# Editing a nanobody against bacterial ribosome hibernation promoting factor

The target, bacterial ribosome hibernation promoting factor: MDIRIQAIHFDATEQLKAFIQKKLEKLTRFADDIQAAEVVLKVVKPEVSNNKEASIKLKVNGADFFVDKTGNSFEESVDLCIDVLKRKLEKHKEA

The starting nanobody, numbered sequentially along its chain: QLQLVESGGGLVQPGGSLRLSCEASGFDIDDHILYWYRQAPGKQRELVAFIASNGGTGYADSVKGRFTISRDNAKNTVYLQMNSLRPEDTAIYYCAKEVILDLELRDYWGKGTPVTVSS

Here is the predicted structure of the unmutated complex.
Amino acid sequence: MDIRIQAIHFDATEQLKAFIQKKLEKLTRFADDIQAAEVVLKVVKPEVSNNKEASIKLKVNGADFFVDKTGNSFEESVDLCIDVLKRKLEKHKEA
Amino acid sequence: QLQLVESGGGLVQPGGSLRLSCEASGFDIDDHILYWYRQAPGKQRELVAFIASNGGTGYADSVKGRFTISRDNAKNTVYLQMNSLRPEDTAIYYCAKEVILDLELRDYWGKGTPVTVSS
Repeated sequence: MDIRIQAIHFDATEQLKAFIQKKLEKLTRFADDIQAAEVVLKVVKPEVSNNKEASIKLKVNGADFFVDKTGNSFEESVDLCIDVLKRKLEKHKEA
Repeated sequence: QLQLVESGGGLVQPGGSLRLSCEASGFDIDDHILYWYRQAPGKQRELVAFIASNGGTGYADSVKGRFTISRDNAKNTVYLQMNSLRPEDTAIYYCAKEVILDLELRDYWGKGTPVTVSS
């Protein structure tokens, strides 16, 4: 799986990048045909709570899946994205 | 196919209320952040409110306490309840979501619904 990560107006730590890579690689247990993942991280208006946005696009053979979630940390938001992507991959495989 | 269709705009007197609707197609609104923007003639588009996938909301300072964003996941629809309307709220109101194109976030927004607040 080719994984690309972009943080908007900040630098993601190596720990955060490794966390994201590890979580995305686990998705291969639910689908054999994941080609790439694009991850974009940004803070949505800093004056509001739960404003750490993670947007994830998976490219699979025959489909693209896209989800964005917000949370109190980028790690939480990525985990929320991963939960949705698992269900979308399972539904895609059954079709 | 991704589609956002706004409705509910119109002419209203100062102090009045309107409820805008944004019906989404091609995606589930509870998996995305949804935004309301507005653009007055000759002005730049500005953010009004957003609702995050977890239900959390944010508002521009100019509308806090007067506007409420909400959603109905069963109807795949986002709402903007606008109370205590002022002439400066006059604008075309747009529903929007972000999409990723080659690691860039781009806005996809609907055709808009006009709101006029005038005595």

All structures and outcomes here were computed rather than measured, so real binding may differ.

## Trial 1: Leu105→Asp

Leu105→Asp, in the nanobody's CDR3 loop, scored far below the starting design. Leucine had rested against the target's Val40 and Lys42, whereas the variant could not be placed reliably. Aspartate might seem a natural partner for lysine, but this spot probably needed a nonpolar side chain to cover the valine and the lysine's hydrocarbon stem. The starting design remained the template, the running best on which each trial was built.

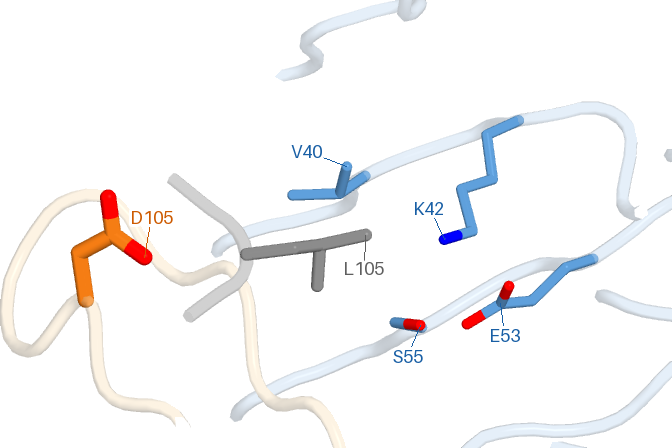
Leu105→Asp laid onto the earlier design's pose, with the old side chain in gray, the new one in orange, and target residues Val40, Lys42, Glu53 and Ser55 in blue. Throughout, dashed lines are the polar contacts of just the one model drawn; the discussion ignores those that don't recur across predictions.

## Trial 2: Ser53→His and Leu103→Glu

Together, Ser53→His in CDR2 and Leu103→Glu in CDR3 were predicted to impair binding severely. The binder's Ser53 had touched target Lys69, while Leu103 lay against Arg4, Gln6 and Glu38 on the target's sheet. No trustworthy complex emerged for the variant. Glutamate may have been repelled by Glu38, or histidine may have been too bulky, but the two effects could not be separated. Both edits were dropped.

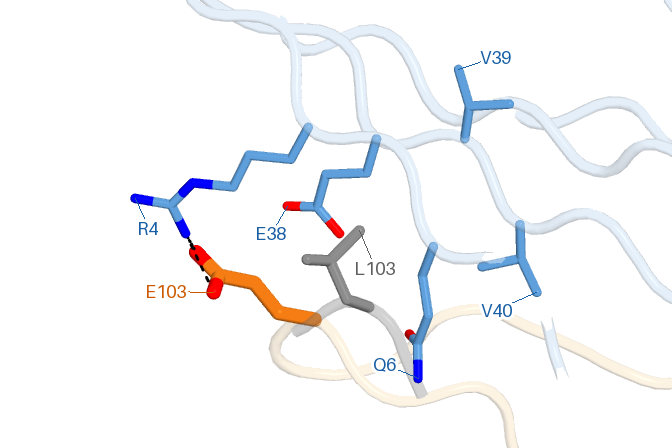
Leu103→Glu beside target residues Arg4, Gln6, Glu38 and Val40.

## Trial 3: Glu98→Trp

With Glu98→Trp in CDR3, the design scored below the template and was discarded. Glutamate had formed a salt bridge with target Lys42, although it also sat near the target's acidic Glu53 and Asp68. The variant's position was too uncertain to read contacts from. Plausibly, a large neutral ring fitted poorly among these charges and offered nothing to replace the salt bridge.

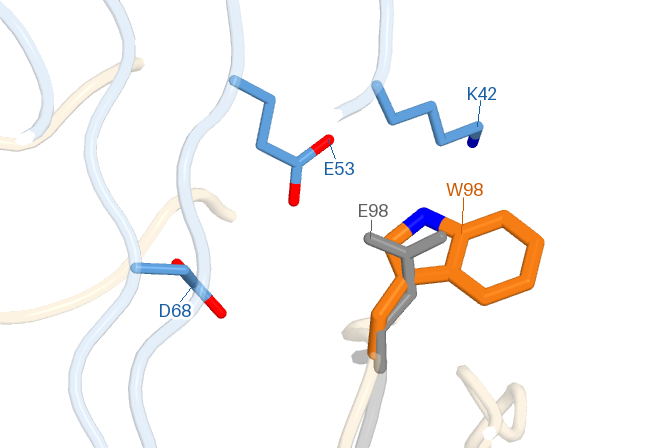
Glu98→Trp among target residues Lys42, Glu53 and Asp68.

## Trial 4: Glu98→Arg

Reversing the same charge with Glu98→Arg was predicted to improve binding. The salt bridge switched from target Lys42 to target Glu53, leaving Lys42 as a like-charged neighbor. With two acids and one base nearby, this patch apparently suited a positive side chain better than a negative one. The binder's Ser53 lost its packing against target Lys69, but Arg98 was carried forward.

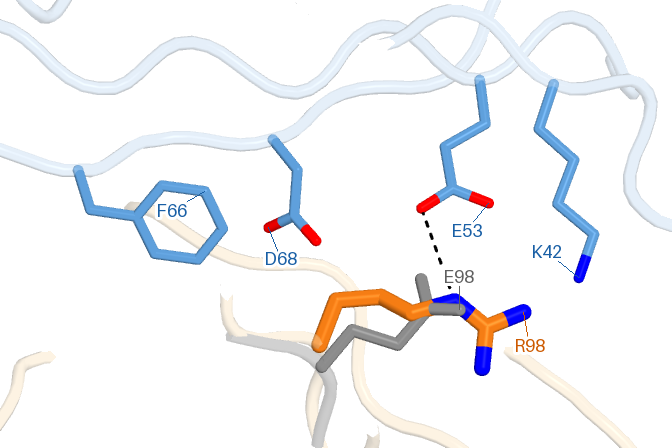
Glu98→Arg with target residues Lys42, Glu53, Phe66 and Asp68.

## Trial 5: Ala52→Asn and Ile100→Leu

The pairing of Ala52→Asn in CDR2 with Ile100→Leu in CDR3 scored far above the template. Alanine had only grazed target Thr70. Asparagine settled against Lys69 and Thr70 and hydrogen-bonded to both the backbone and side chain of the threonine, while the binder's Asn54 gave up its own bond to that backbone.

Leu100 kept isoleucine's contacts with target Val40 and Phe66 and its backbone hydrogen bond to Lys57, but touched less of the surrounding sheet. The new polar contacts at position 52 offered a tempting explanation, though leucine's different branching could also have helped. Both edits entered the template, with the credit unresolved.

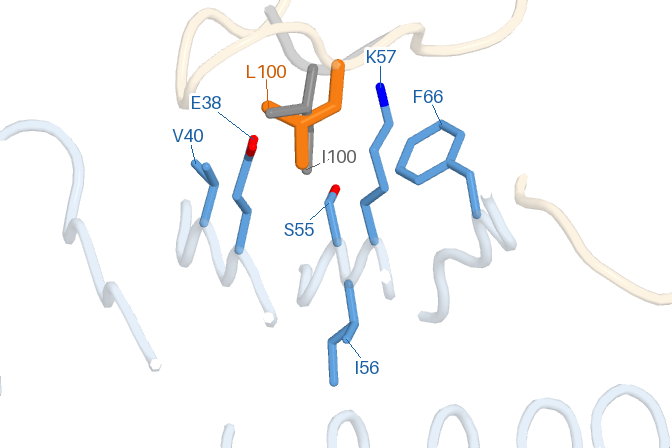
Ile100→Leu against target residues Glu38, Val40, Ser55, Lys57 and Phe66.

## Trial 6: Arg98→Gly

Arg98→Gly was predicted to impair binding. Arginine's packing and salt bridge with target Glu53 disappeared, and glycine scarcely reached Phe66 and Asp68. The binder's Leu100 picked up contacts with target Glu38 and Ser55, but in this design they seemingly did not make up for the missing side chain. Arginine stayed.

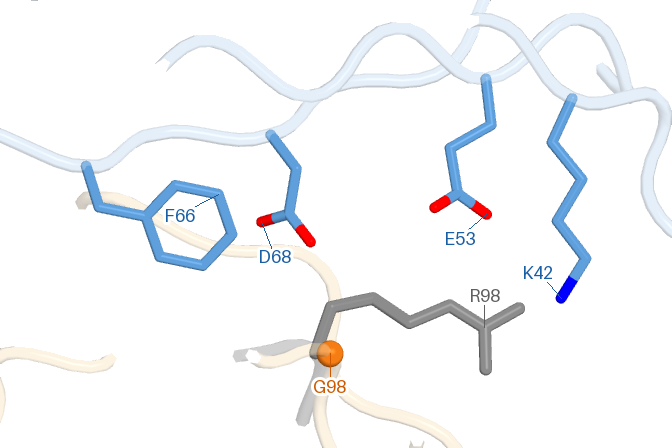
Arg98→Gly near target residues Lys42, Glu53, Phe66 and Asp68.

## Trial 7: Leu103→Phe

Leu103→Phe scored about level with the template. The ring kept leucine's target partners Arg4, Gln6 and Glu38 and also reached Ile5 and Val40, while its backbone added a hydrogen bond to Gln6. Next door, the binder's Asp102 lost both its salt bridge with target Arg4 and its unfavorable closeness to Glu38. The gains and losses may have cancelled, and leucine was retained.

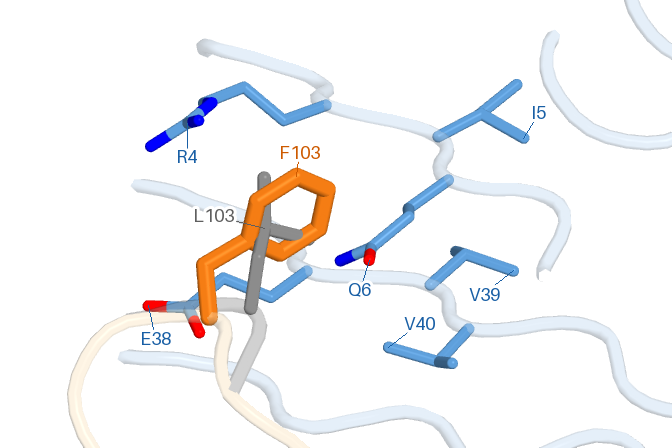
Leu103→Phe with target residues Arg4, Ile5, Gln6, Glu38 and Val40.

## Trial 8: Asp30→Gln and Phe50→Asn

A variant carrying Asp30→Gln in CDR1 and Phe50→Asn in CDR2 scored below the template. Position 30 kept its hydrogen bond to target Lys69, which used the binder's backbone. The visible loss was at position 50, where phenylalanine had covered target Val44, Val48 and Thr70 and the smaller, polar asparagine merely brushed the valines. Lost hydrophobic packing was a likely cause, although neither edit was tested alone. Neither was kept.

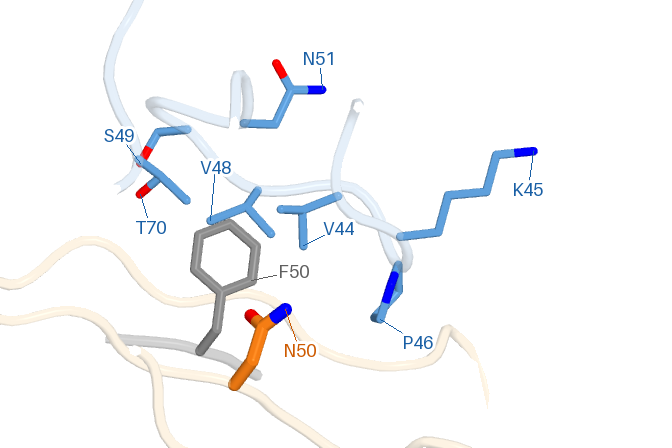
Phe50→Asn facing target residues including Val44, Val48 and Thr70.

## Trial 9: Gly56→Gln

Predicted binding was essentially unchanged by Gly56→Gln in CDR2. Glycine had hardly met Asn50 in a target loop, whereas glutamine leaned on it and formed a hydrogen bond. Such a bond can yield little when both partners must give up water and flexibility to make it, which may have been the case here. The template kept glycine.

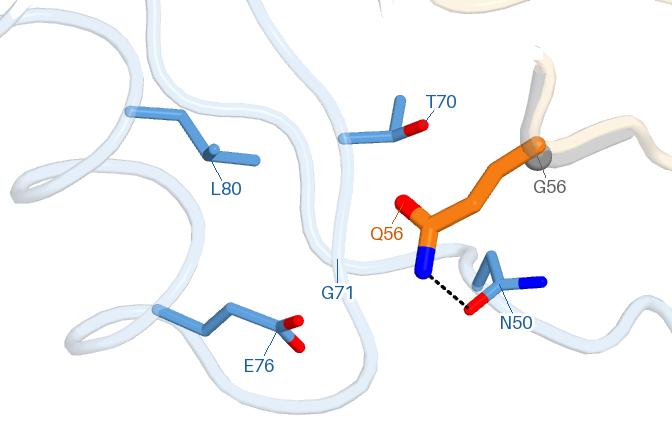
Gly56→Gln with target residues Asn50, Thr70, Gly71, Glu76 and Leu80.

## Trial 10: Asp30→Tyr

Asp30→Tyr scored above the template. The backbone hydrogen bond to target Lys69 persisted, and the new side chain extended to a target helix, lying against Val84 and hydrogen-bonding to Arg87. Neither aspartate nor glutamine had made those contacts. A nonpolar ring tipped with a hydroxyl seemed well matched to a valine beside an arginine, and Tyr30 was adopted.

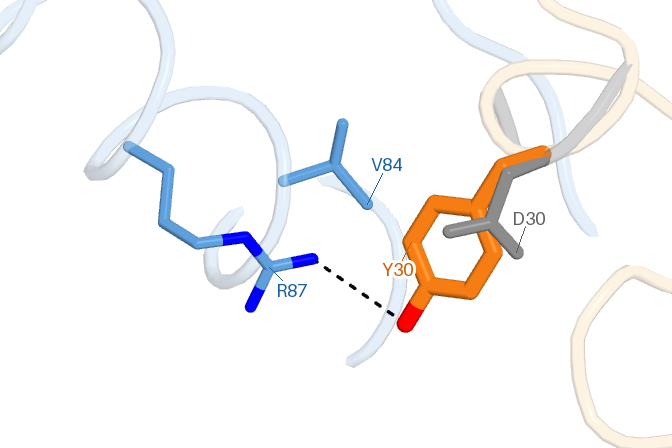
Asp30→Tyr beside target residues Val84 and Arg87.

## Trial 11: Arg98→Gly and Leu103→Phe

Combining Arg98→Gly with Leu103→Phe left the design roughly even with the template. Glycine again surrendered the salt bridge to target Glu53. Phenylalanine again spread onto target Ile5 and Val40, while the binder's Asp102 lost its bonds to Arg4 and Glu38.

Glycine alone had been costly in trial 6, so Phe103 or the recently added Tyr30 may have cushioned the loss, but the contacts did not settle this. The template was unchanged.

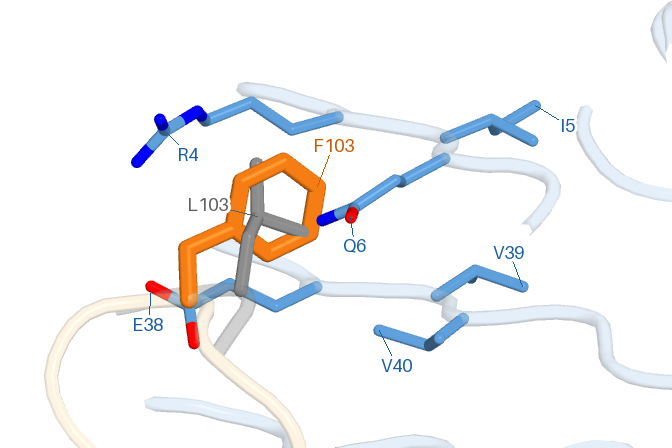
Leu103→Phe among target residues Arg4, Ile5, Gln6, Glu38 and Val40.

## Trial 12: Tyr59→Val and Leu100→Tyr

Tyr59→Val in CDR2, made alongside Leu100→Tyr in CDR3, was predicted to impair binding greatly. Position 59 only skimmed target Val48 with either side chain. Tyr100, however, left leucine's target partners Lys57 and Phe66 and lay against Ile8, Val40 and Lys42. The binder's Arg98 also lost its salt bridge to Glu53, and Tyr30 its hydrogen bond to Arg87.

Tyrosine was probably too large for leucine's niche and disturbed the wider interface, though a contribution from Val59 could not be excluded. Both edits were rejected.

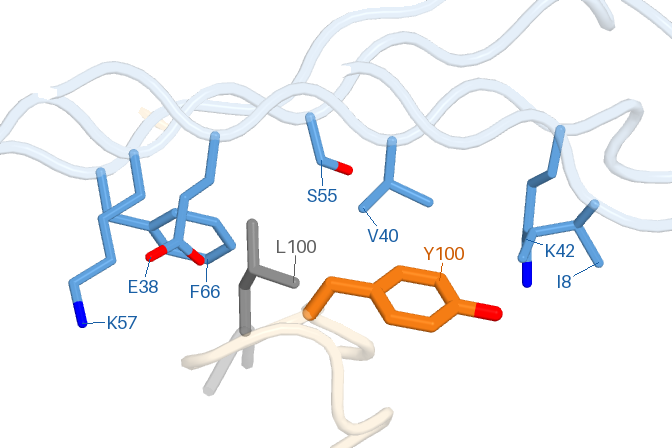
Leu100→Tyr with target residues Ile8, Val40, Lys42, Lys57 and Phe66.

## Trial 13: Leu103→Phe

Tried alone on the template containing Tyr30, Leu103→Phe made no appreciable difference to predicted binding. The ring added target Ile5 and Val40 to leucine's contacts, and the binder's Thr57 gained a backbone hydrogen bond to target Asn50. Once more, Asp102 let go of target Arg4 and Glu38, suggesting an even exchange of interactions. Leucine remained.

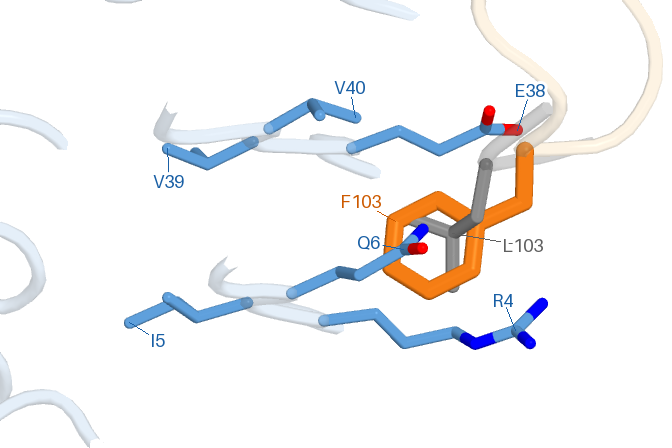
Leu103→Phe next to target residues Arg4, Ile5, Gln6, Glu38 and Val40.

## Trial 14: Tyr35→Phe

The CDR1 edit Tyr35→Phe was predicted to improve binding. Removing the hydroxyl eliminated a hydrogen bond to target Glu53 and left the ring in only faint contact with Val44 and Glu53. The contacts alone did not explain the gain. One possibility was that Glu53, already paired with the binder's Arg98, gained too little from the hydroxyl to repay its removal from water. Phe35 joined the template.

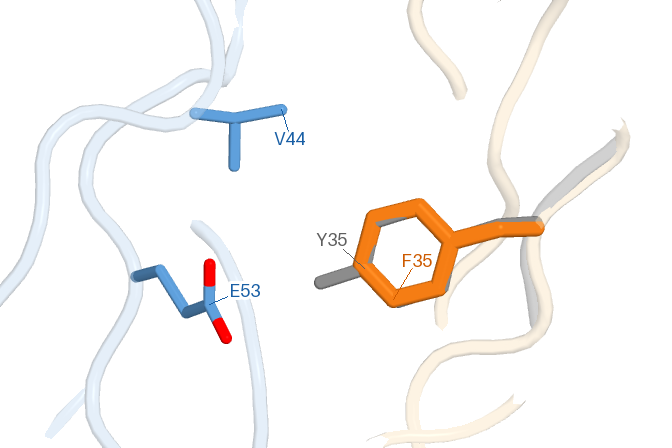
Tyr35→Phe near target residues Val44 and Glu53.

## Trial 15: Thr57→Tyr and Leu103→Val

With Thr57→Tyr in CDR2 and Leu103→Val in CDR3, the design scored much like the template. Threonine had been at the fringe of target Ser49 and Asn50, and Tyr57 bonded to Asn50 through its backbone. The shorter Val103 lost leucine's packing and made only a backbone hydrogen bond to target Gln6, while Asp102 lost its bonds to Arg4 and Glu38.

New contacts from the binder's Phe35 to target Val44 and from Asn54 to target Leu80 may have helped offset this. Neither edit was carried forward.

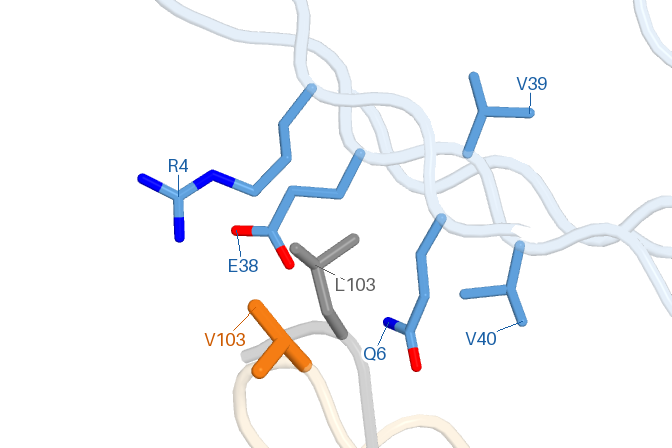
Leu103→Val with target residues Arg4, Gln6, Glu38 and Val40.

## Trial 16: Asn52→Asp

Asn52→Asp was about neutral for predicted binding. Aspartate lost asparagine's packing against target Lys69 and Thr70, but preserved the hydrogen bond to the Thr70 backbone and made one to its side chain. This suggested that a short hydrogen-bonding group mattered more here than its charge. Asparagine stayed in place.

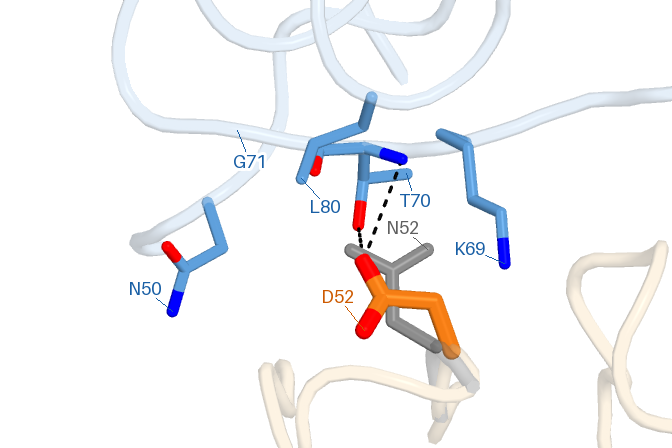
Asn52→Asp beside target residues Asn50, Lys69, Thr70 and Gly71.

## Trial 17: Ser53→Thr

Ser53→Thr scored on a par with the template and was not adopted. Both side chains hydrogen-bonded to target Lys69. Threonine, with its extra methyl group, also pressed against that lysine, but the added contact was apparently too small to matter.

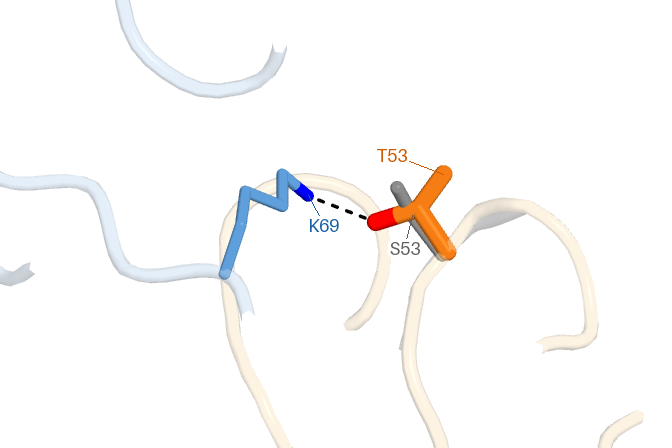
Ser53→Thr next to target residue Lys69.

## The resulting design

The best design overall came from trial 14: QLQLVESGGGLVQPGGSLRLSCEASGFDIYDHILFWYRQAPGKQRELVAFINSNGGTGYADSVKGRFTISRDNAKNTVYLQMNSLRPEDTAIYYCAKRVLLDLELRDYWGKGTPVTVSS

It carried Asp30→Tyr, Tyr35→Phe, Ala52→Asn, Glu98→Arg and Ile100→Leu. It scored far above the starting nanobody, and its interface was predicted with confidence.

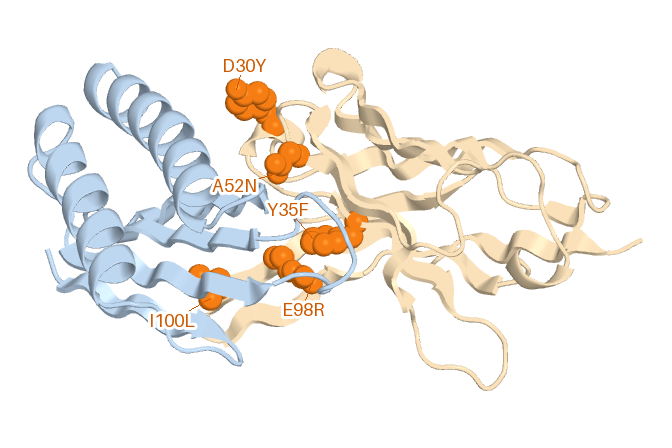
The whole final complex, with the target in pale blue, the binder in pale orange, and side chains that differ from the start as orange spheres.

## What this target wants from a binder

The predictions favored nonpolar CDR3 side chains across the target's sheet, with Leu100 on Val40, Lys57 and Phe66, and Leu105 on Ile8 and Val40. Binder position 103 was more forgiving, accepting phenylalanine and, in a paired edit, valine. Position 98 did best with arginine facing target Glu53, although glycine was tolerated in one combination.

In the other loops, the predictions favored aromatic residues: Tyr30 against the target helix at Val84, Phe50 over target Val44 and Val48, and phenylalanine rather than tyrosine at position 35. Short polar side chains at 52 and 53 suited target Thr70 and Lys69. The binder's Asp31, His32 and Ile33 held the target strand around Asp68, with Asp31 also forming a salt bridge to Lys88, but these were never varied.

The predictions argued against aspartate at 105 and tryptophan at 98. Glutamate at 103, tyrosine at 100 and asparagine at 50 also looked worth avoiding, though each was seen only alongside another edit. Extra contacts at 53, 56 and 103 did not by themselves improve predicted binding.